Student: The target is a TsaA-like domain-containing protein from Methanocorpusculum, and the binder is a small 90-residue protein.
Target sequence: MAELCMNCVPIGFVSSPFKTREDAPKQGRHTDELSIITLEPAYQEAAEGLCIGDDLFVFCWFDRSDRTVLKSRRPGEEQKPPRGIFSNRSPNRPNPIALTLVKLVNIEGSILTVQGLEALDQTPVVDIKPYSEGIDTPRNG
Starting binder: MKYAKEILEAIRKARAKVGPDVRYAQEKVEAEGVRFTVGVLRNRYSNGELFYVYVILVNGKDVAVTAIYDREPTDEDARELIRRLEEKLR

Backbone model:
């Protein structure tokens, strides 16, 4: 029996100042650099209702990652056993989906301008969801 | 126009970096104690149509202006965008 494959199509692409991995921040929260997400025209209607100032989760596909990695070490933990990859945020993982919380700074037609995205230039975007405090905030306690 | 000279120079610098091999460039500029990030994009939709984007962000204030063009924008287009930005700052 063939393995289940799920089909994803890019809804858009990133334009950013980060041309190589060495140019990109380790996490998007550590940069004020602008990125542009250009939605394909077919998906422009899906952006209706987005407002400047919204916090958005952006899901990117990091297609240059090593998809065979199931355990890894963090930098600086050379003396510790590697951890399971689901306890890490490394892009080297079975499905290299990057989850980044960004601020929507402007929107014009199919063009979203965001801050806080660490993705390299030309990275495919697979989905966007709003941050919702009632859903996404861990419970106190 | 309080910031126009510096921002226009930043747009020109970013625009000069953009071409067939580099679709997007940014420049940072400071004028009158205010920091700006300027972005220039030249790209094609899936259907092959060429478009351009200028973006100007006022860092630290969450104020930005964006414009999309279906032909190569001019310095007058940039000045119009800068006027829109200055209206938002006042």
């Amino acid at each position: 029996m063939a393995e289940l494959c799920m089909n994803c199509v890019p809804i858009g692409f990133v334009s950013s100042p980060f041309k190589t991995r060495e140019d990109a921040p380790k996490q998007g929260r550590h940069t004020d650099e602008l990125s542009i997400i250009t939605l394909e025209p077919a998906y422009q209607e899906a952006a209706e209702g987005l407002c400047i100032g919204d916090d958005l989760f952006v899901f990117c596909w990091f297609d240059r990652s090593d998809r065979t990695v199931l355990k890894s070490r963090r930098p600086g933990e050379e003396q510790k056993p590697p951890r399971g990859i689901f306890s890490n945020r490394s892009p080297n993982r079975p499905n290299p989906i990057a989850l980044t919380l960004v601020k929507l700074v402007n929107i014009e037609g199919s063009i979203l301008t965001v801050q806080g995205l660490e993705a390299l230039d030309q990275t495919p975007v697979v989905d966007i969801k709003p941050y919702s405090e009632g859903i996404d905030t861990p419970r106190n306690g | 126009m309080k910031y126009a000279k510096e921002i226009l120079e930043a747009i020109r610098k970013a625009r000069a970096k953009v071409g067939p091999d580099v679709r997007y460039a940014q420049e940072k500029v400071e004028a009158e104690g205010v920091r700006f990030t300027v972005g220039v994009l030249r790209n094609r939709y899936s259907n092959g149509e060429l478009f351009y984007v200028y973006v100007i962000l006022v860092n630290g204030k969450d104020v930005a202006v964006t414009a999309i063009y279906d032909r190569e924008p001019t310095d007058e287009d940039a000045r119009e965008l800068i006027r829109r930005l200055e209206e938002k700052l006042r």
The structures and binding effects here are all computed estimates, not measurements, and would need experiments to confirm them. Would a variant with the binder mutations A10->V, Q26->E, N59->E and T66->S hurt how this binder sticks to the target?

Tutor: Yes, it's predicted to hurt, so the starting design stays the current lead. Q26, on the binder's first strand, rests on target P17 and hydrogen-bonds to the E33 side chain and the L34 backbone. T66 on strand four hydrogen-bonds to N106, N59 only grazes D32 and Q115, and A10 has no steady contact. The variant's own pose is too uncertain to read. One inference is that the new acids at 26 and 59 sit poorly near acidic E33 and D32, but the four mutations can't be separated.

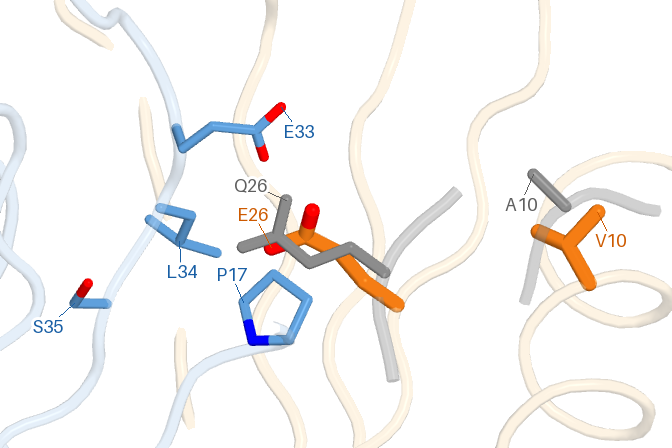
Binder mutations Q26->E and A10->V near target P17, E33, L34 and S35, with old side chains gray, new ones orange and target residues blue. Throughout, dashed lines are the polar contacts of just the one model drawn; a bond that most other predictions lack is treated as absent in the text.

Student: Is complex formation with the target favoured or disfavoured by Q26->N, F51->E, V53->R and A64->G together?

Tutor: Disfavoured, and by a wide margin in the predictions; the lead is unchanged. On strand three, F51 lies against target T38 and I111, and V53 against I36 and I111. A64 has only a slight contact with V105, while Q26 makes the bonds already described. No reliable pose shows what replaces them. Placing charges at 51 and 53, beside greasy isoleucines, is a likely problem, though no single mutation can be blamed.

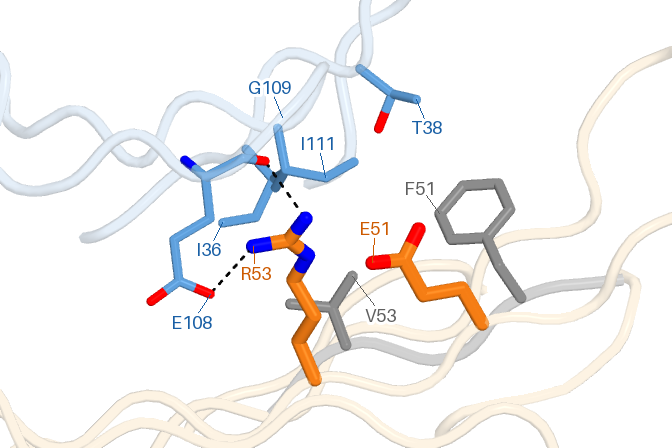
Binder mutations V53->R and F51->E near target I36, T38, E108, G109 and I111.

Student: Would Q26->Y, Y45->F, V55->L and A64->D be a step backward for this binder?

Tutor: Yes, predicted binding worsens, and the lead stands. Y45 on strand two sits against target T38 and P41, V55 on strand three touches L34, and A64 is near V105. The variant's contacts can't be trusted. Perhaps the acid at 64 suits greasy V105 badly, but the loss of Q26's amide came in the same step, so the cause stays open.

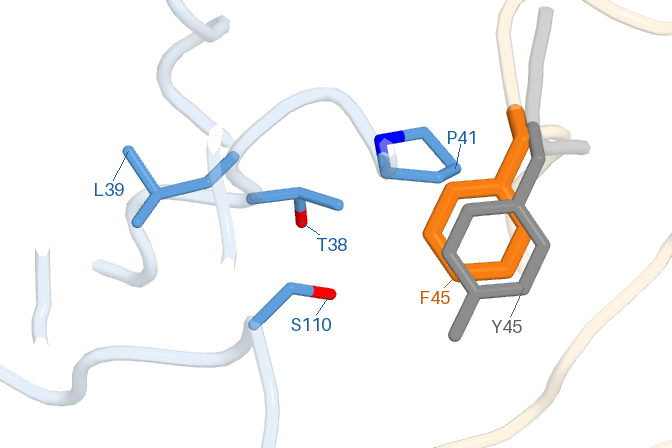
Binder mutation Y45->F near target T38, L39, P41 and S110.

Student: Could you say whether R15->L, R23->Y, Q26->S and R35->P are likely to hurt the interaction with the target?

Tutor: Yes, they likely hurt it badly, according to the predictions, so nothing is carried forward. R23, in the loop before strand one, lies against target Q122. R15 on the first helix and R35 on strand two have no steady target contact, and Q26 holds E33 and L34. The new pose is unclear. Proline generally fits poorly within a strand, so R35->P may disturb the binder's own fold, but that is an inference about one change among four.

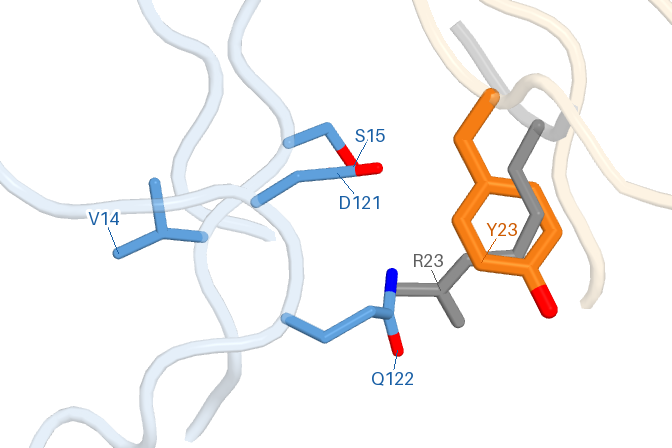
Binder mutation R23->Y near target V14, S15, D121 and Q122.

Student: Could A64->V cost the binder some of its grip on the target?

Tutor: No, the predicted grip stays about as before, and the lead is kept. At this strand-four position, alanine only brushes target V105, while valine rests on it more fully. T66 also gains a hydrogen bond to E108 in the model. Valine's extra greasy surface plausibly suits V105, yet these added contacts bring no clear predicted gain.

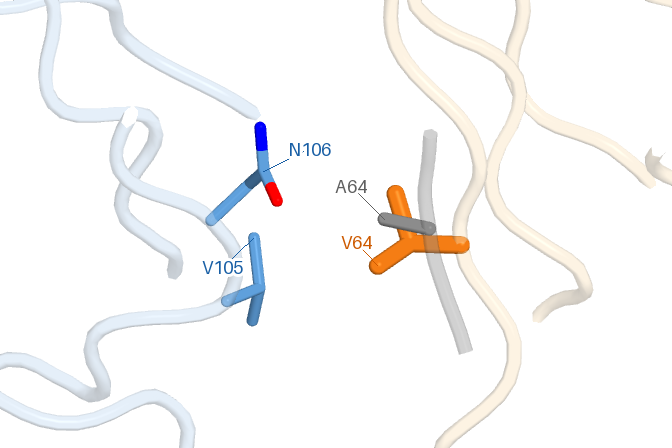
Binder mutation A64->V near target V105 and N106.

Student: Would Q26->Y, T37->F, F51->W and V65->T hurt how this binder sticks to the target?

Tutor: Yes, they're predicted to hurt a great deal, and the lead remains. Before the change, Q26 bonds to target E33 and L34, T37 on strand two touches L34, F51 sits on T38 and I111, and V65 on strand four is just within reach of N106. The variant has no dependable pose. Three of the replacements are bulkier aromatics, so crowding is a reasonable guess, but the group can't show which one matters.

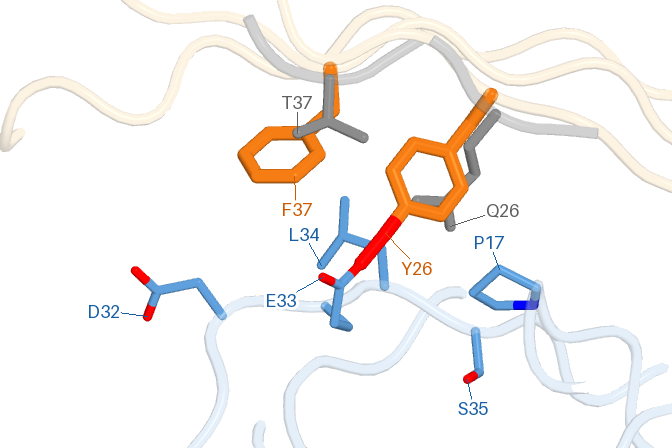
Binder mutations Q26->Y and T37->F near target P17, D32, E33, L34 and S35.

Student: Is complex formation with the target favoured or disfavoured by D62->A?

Tutor: Neither; predicted formation is essentially unaffected, and the lead stays. D62, in the loop before strand four, only skims target Q115, and alanine has no steady contact. Nearby, T66 loses its hydrogen bond to N106 and I68 its contact with E108, while Y45 gains a hydrogen bond to S110, V63 meets V105 and V65 meets N106. Since D62 did little at the interface, removing its charge probably matters little.

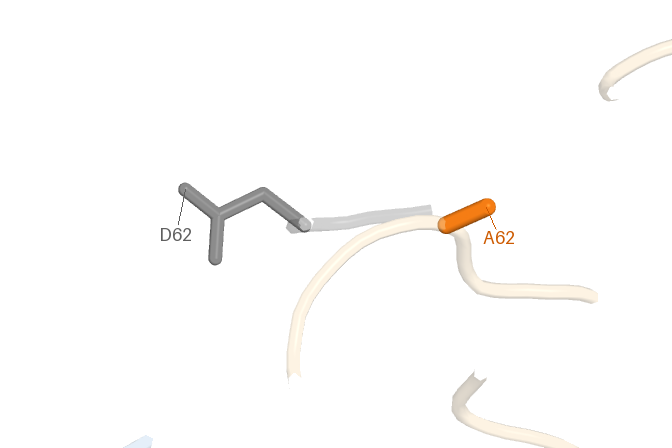
Binder mutation D62->A, with the old binder laid onto the new pose and no target residue close enough to be drawn.

Student: Would Q26->K, on its own, be a step backward for this binder?

Tutor: Yes, binding is predicted to worsen, and the lead is unchanged. This variant isolates position 26, where glutamine touches target P17 and hydrogen-bonds to E33 and the L34 backbone. Lysine's pose is uncertain. Its positive charge might be expected to please E33, so charge attraction alone isn't enough here. Glutamine's neutral amide seems the better match, though that is an inference.

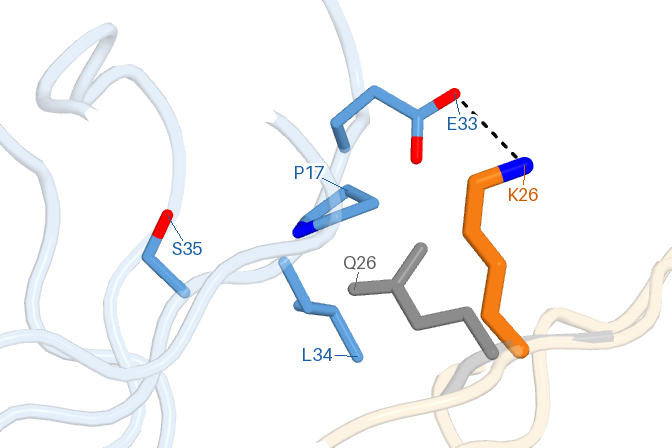
Binder mutation Q26->K near target P17, E33, L34 and S35.

Student: Is T37->M likely to hurt the interaction with the target?

Tutor: No, the interaction probably stays about the same, and the lead is kept. Both threonine and methionine rest on target L34 from strand two. Methionine's longer, greasier chain is compatible with that leucine, but it brings no predicted benefit. The modelled salt bridge between binder K28 and target E33 also disappears, which may offset any gain.

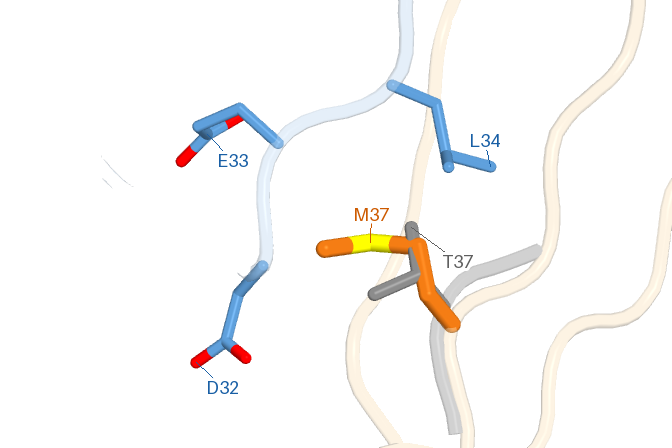
Binder mutation T37->M near target D32, E33 and L34.

Student: Could V55->A cost the binder some of its grip on the target?

Tutor: No, the grip is predicted to tighten, and this variant becomes the current lead. On strand three, valine sits against target L34; alanine makes only light contact with L34 and I36. Meanwhile, the backbone of S46 gains a hydrogen bond to E40. A smaller side chain may ease crowding, but the contacts don't really explain why trimming this one helps.

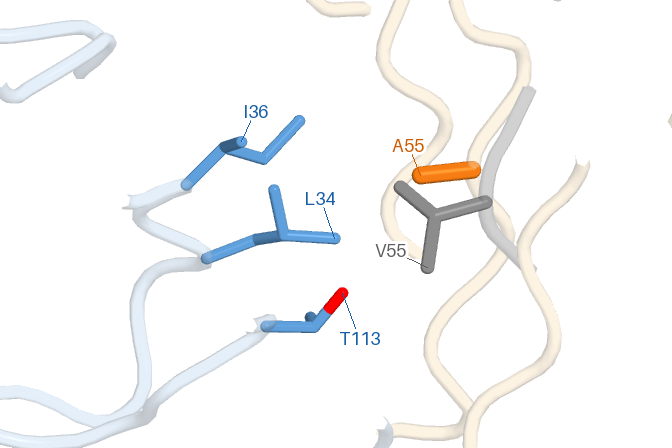
Binder mutation V55->A near target L34, I36 and T113.

Student: With A55 in place, would L41->W, V65->K, R84->L and K88->R hurt how this binder sticks to the target?

Tutor: Yes, they're predicted to hurt severely, so the A55 design remains the lead. L41 on strand two rests on target S15, and V65 lightly meets N106. On the second helix, R84 forms a salt bridge with E108 and K88 hydrogen-bonds to N106. The variant's pose is unreliable. R84->L removes a positive charge facing acidic E108, a plausible loss, but it can't be separated from the other three changes.

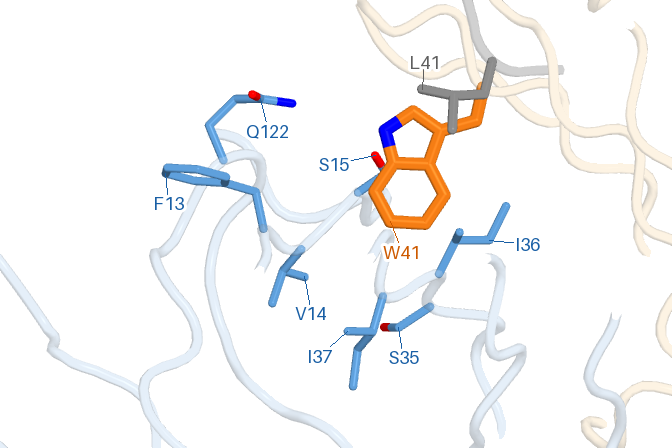
Binder mutation L41->W, laid onto the earlier design's pose, near target F13, V14, S15, S35, I36, I37 and Q122.

Student: Is complex formation with the target favoured or disfavoured by L41->I alone?

Tutor: Favoured, strongly so in the predictions, and I41 joins A55 in the current lead. Leucine touches target S15; isoleucine touches both S15 and I36. Elsewhere, Y24 reaches P17 and the T37 side chain hydrogen-bonds to the D32 backbone. The two side chains are equally greasy and alike in size, so the difference probably lies in shape, with isoleucine's branch nearer the backbone.

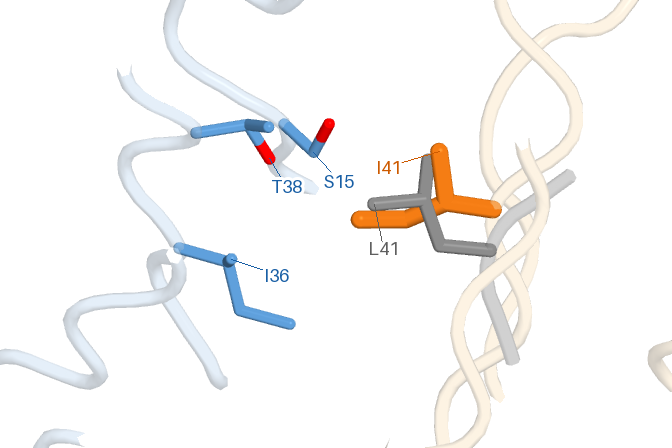
Binder mutation L41->I near target S15, I36 and T38.

Student: Would T66->K be a step backward for this binder?

Tutor: Yes, predicted binding becomes much worse, and the lead stays put. In this lead, T66 on strand four hydrogen-bonds to target N106 and E108, adds a backbone hydrogen bond to E108, and rests on I111. Lysine gives no trustworthy pose. Its charge could in principle attract E108, so the likelier trouble is fitting a long, charged chain where a small hydroxyl side chain sat.

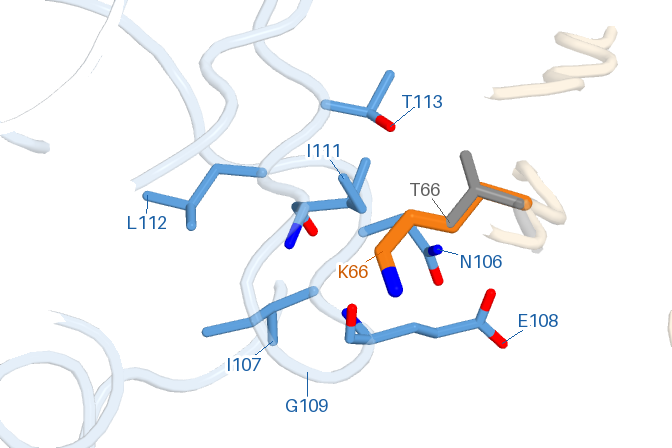
Binder mutation T66->K, laid onto the earlier design's pose, near target N106, I107, E108, G109, I111, L112 and T113.

Student: Are R23->Y, Y24->F, I68->E and R90->Q likely to hurt the interaction with the target?

Tutor: No, together they should help, by the predictions, and all four enter the current lead. Y23 still rests on target Q122. F24, on strand one, keeps S15, S16 and P17 and adds L34, though the backbone hydrogen bond to K19 goes. E68, on strand four, keeps I111 and gains a hydrogen bond to S110. Position 90 has no steady contact either way. Y45 now meets T38 and A55 sits on L34, while N59 loses its bond to the D32 backbone. A polar E68 plausibly suits S110, but no mutation here earns sole credit.

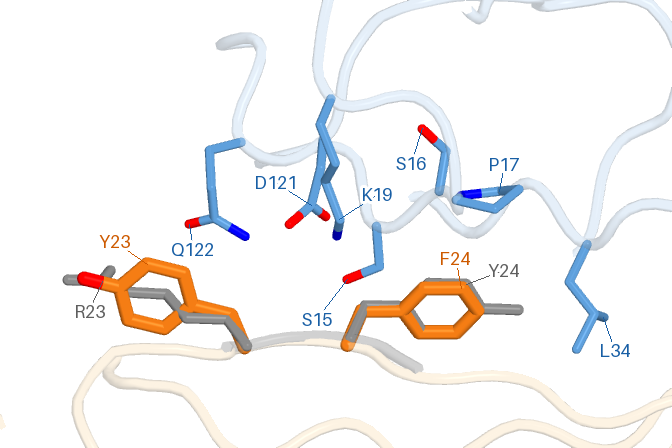
Binder mutations Y24->F and R23->Y near target S15, S16, P17, K19, L34, D121 and Q122.

Student: Could F24->W cost the binder some of its grip on the target?

Tutor: Yes, the grip is predicted to loosen, so F24 stays in the lead. Tryptophan keeps target S15, S16 and L34, trades P17 for I36, and regains the backbone hydrogen bond to K19. But Q26 loses its bond to the L34 backbone, T37 its bond to the D32 backbone, and R35 its salt bridge with D32. Tryptophan's extra bulk may be what unsettles these neighbours.

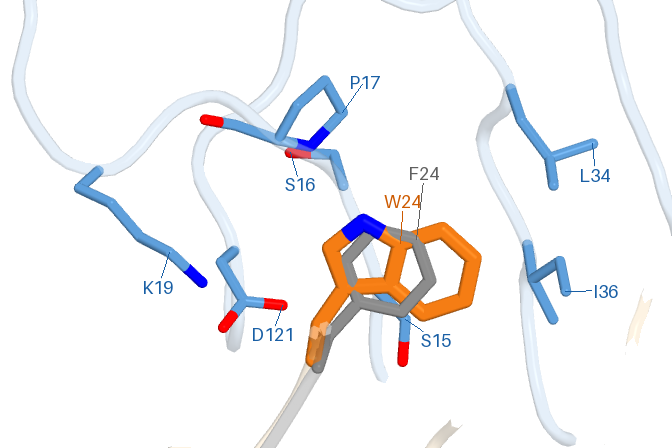
Binder mutation F24->W near target S15, S16, P17, K19, L34, I36 and D121.

Student: Would V65->I hurt how this binder sticks to the target?

Tutor: No, likely no real effect, as far as the predictions go, and the lead is unchanged. Valine and isoleucine both lie at the edge of target N106 and E108, with only slight contact. The F24 backbone regains its hydrogen bond to K19, without a clear benefit. A slightly larger greasy side chain probably has little to gain beside these polar residues.

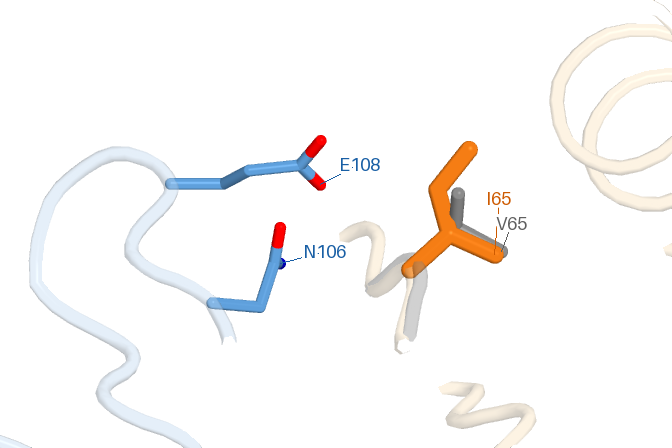
Binder mutation V65->I near target N106 and E108.

Student: Is complex formation with the target favoured or disfavoured by A10->V, I41->L, S46->R and A64->V together?

Tutor: Disfavoured, the predictions say, and the lead holds. L41 keeps target S15 but loses I36. R46, in the loop after strand two, gives up the serine side chain's hydrogen bond to E40 and bonds to the P10 backbone instead. V64 keeps N106 and T113, and position 10 touches nothing steadily. K28 gains a salt bridge with D32, N43 meets F13 and F24 bonds to K19 through its backbone, but E68 loses I111. Returning to leucine at 41 may contribute, since the opposite swap helped alone, but this group can't prove it.

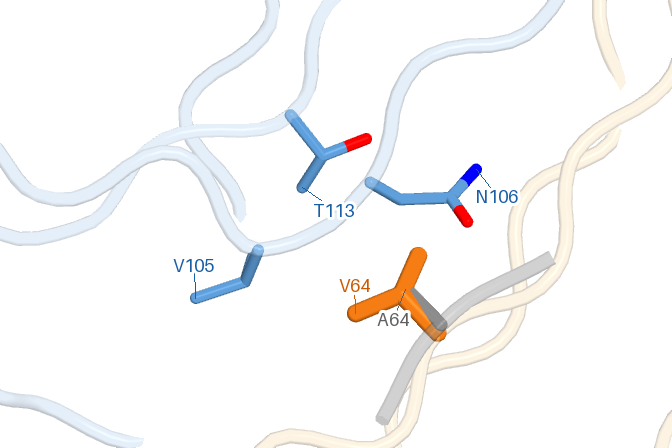
Binder mutation A64->V near target V105, N106 and T113.

Student: So which design comes out best overall?

Tutor: The one carrying R23->Y, Y24->F, L41->I, V55->A, I68->E and R90->Q, which is predicted to be far better than the start.
Best design: MKYAKEILEAIRKARAKVGPDVYFAQEKVEAEGVRFTVGVIRNRYSNGELFYVYAILVNGKDVAVTAEYDREPTDEDARELIRRLEEKLQ

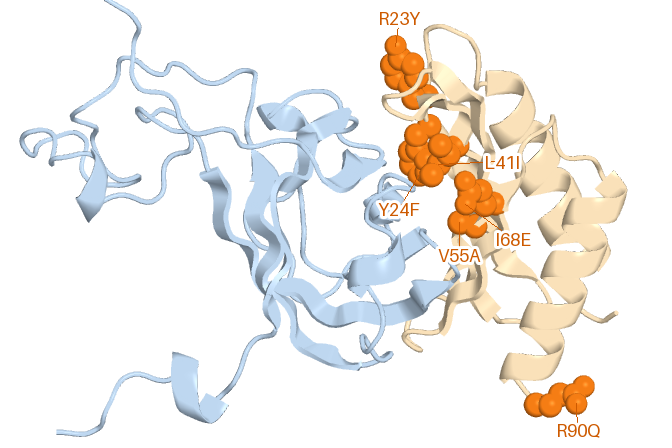
The whole final complex, with the target pale blue, the binder pale orange and the side chains that differ from the start shown as orange spheres.

Student: What does this target want from a binder, then?

Tutor: The predictions favor a greasy centre bordered by well-matched polar contacts. For the centre, they favor isoleucine at 41, against target S15 and I36, and a small alanine at 55, beside L34. Phenylalanine at 24 is preferred to tryptophan; its advantage over tyrosine is less certain, because that change came with others. F51 and V53 face T38 and I111, and charged or bulkier replacements there appeared only in losing groups, so keeping them greasy is sensible but unproven.

Around the edge, Q26 looks best left as a neutral amide near E33 and L34: lysine does worse alone, and every other replacement tried came in a losing group. T66 should stay small and able to hydrogen-bond near E108, since lysine is strongly disfavoured. Basic residues at 28, 35 and 84 match the acidic D32, E33 and E108, and S46 pairs with E40. E68 bonding to S110 and Y23 resting on Q122 look useful, but neither was tested alone.

Positions 37, 62, 64 and 65 tolerate the single changes tried, so they offer little obvious gain. What to avoid is bulk that disturbs neighbours at 24, a long charged chain at 66, and, more tentatively, charges in the greasy centre or new acids facing D32 and E33.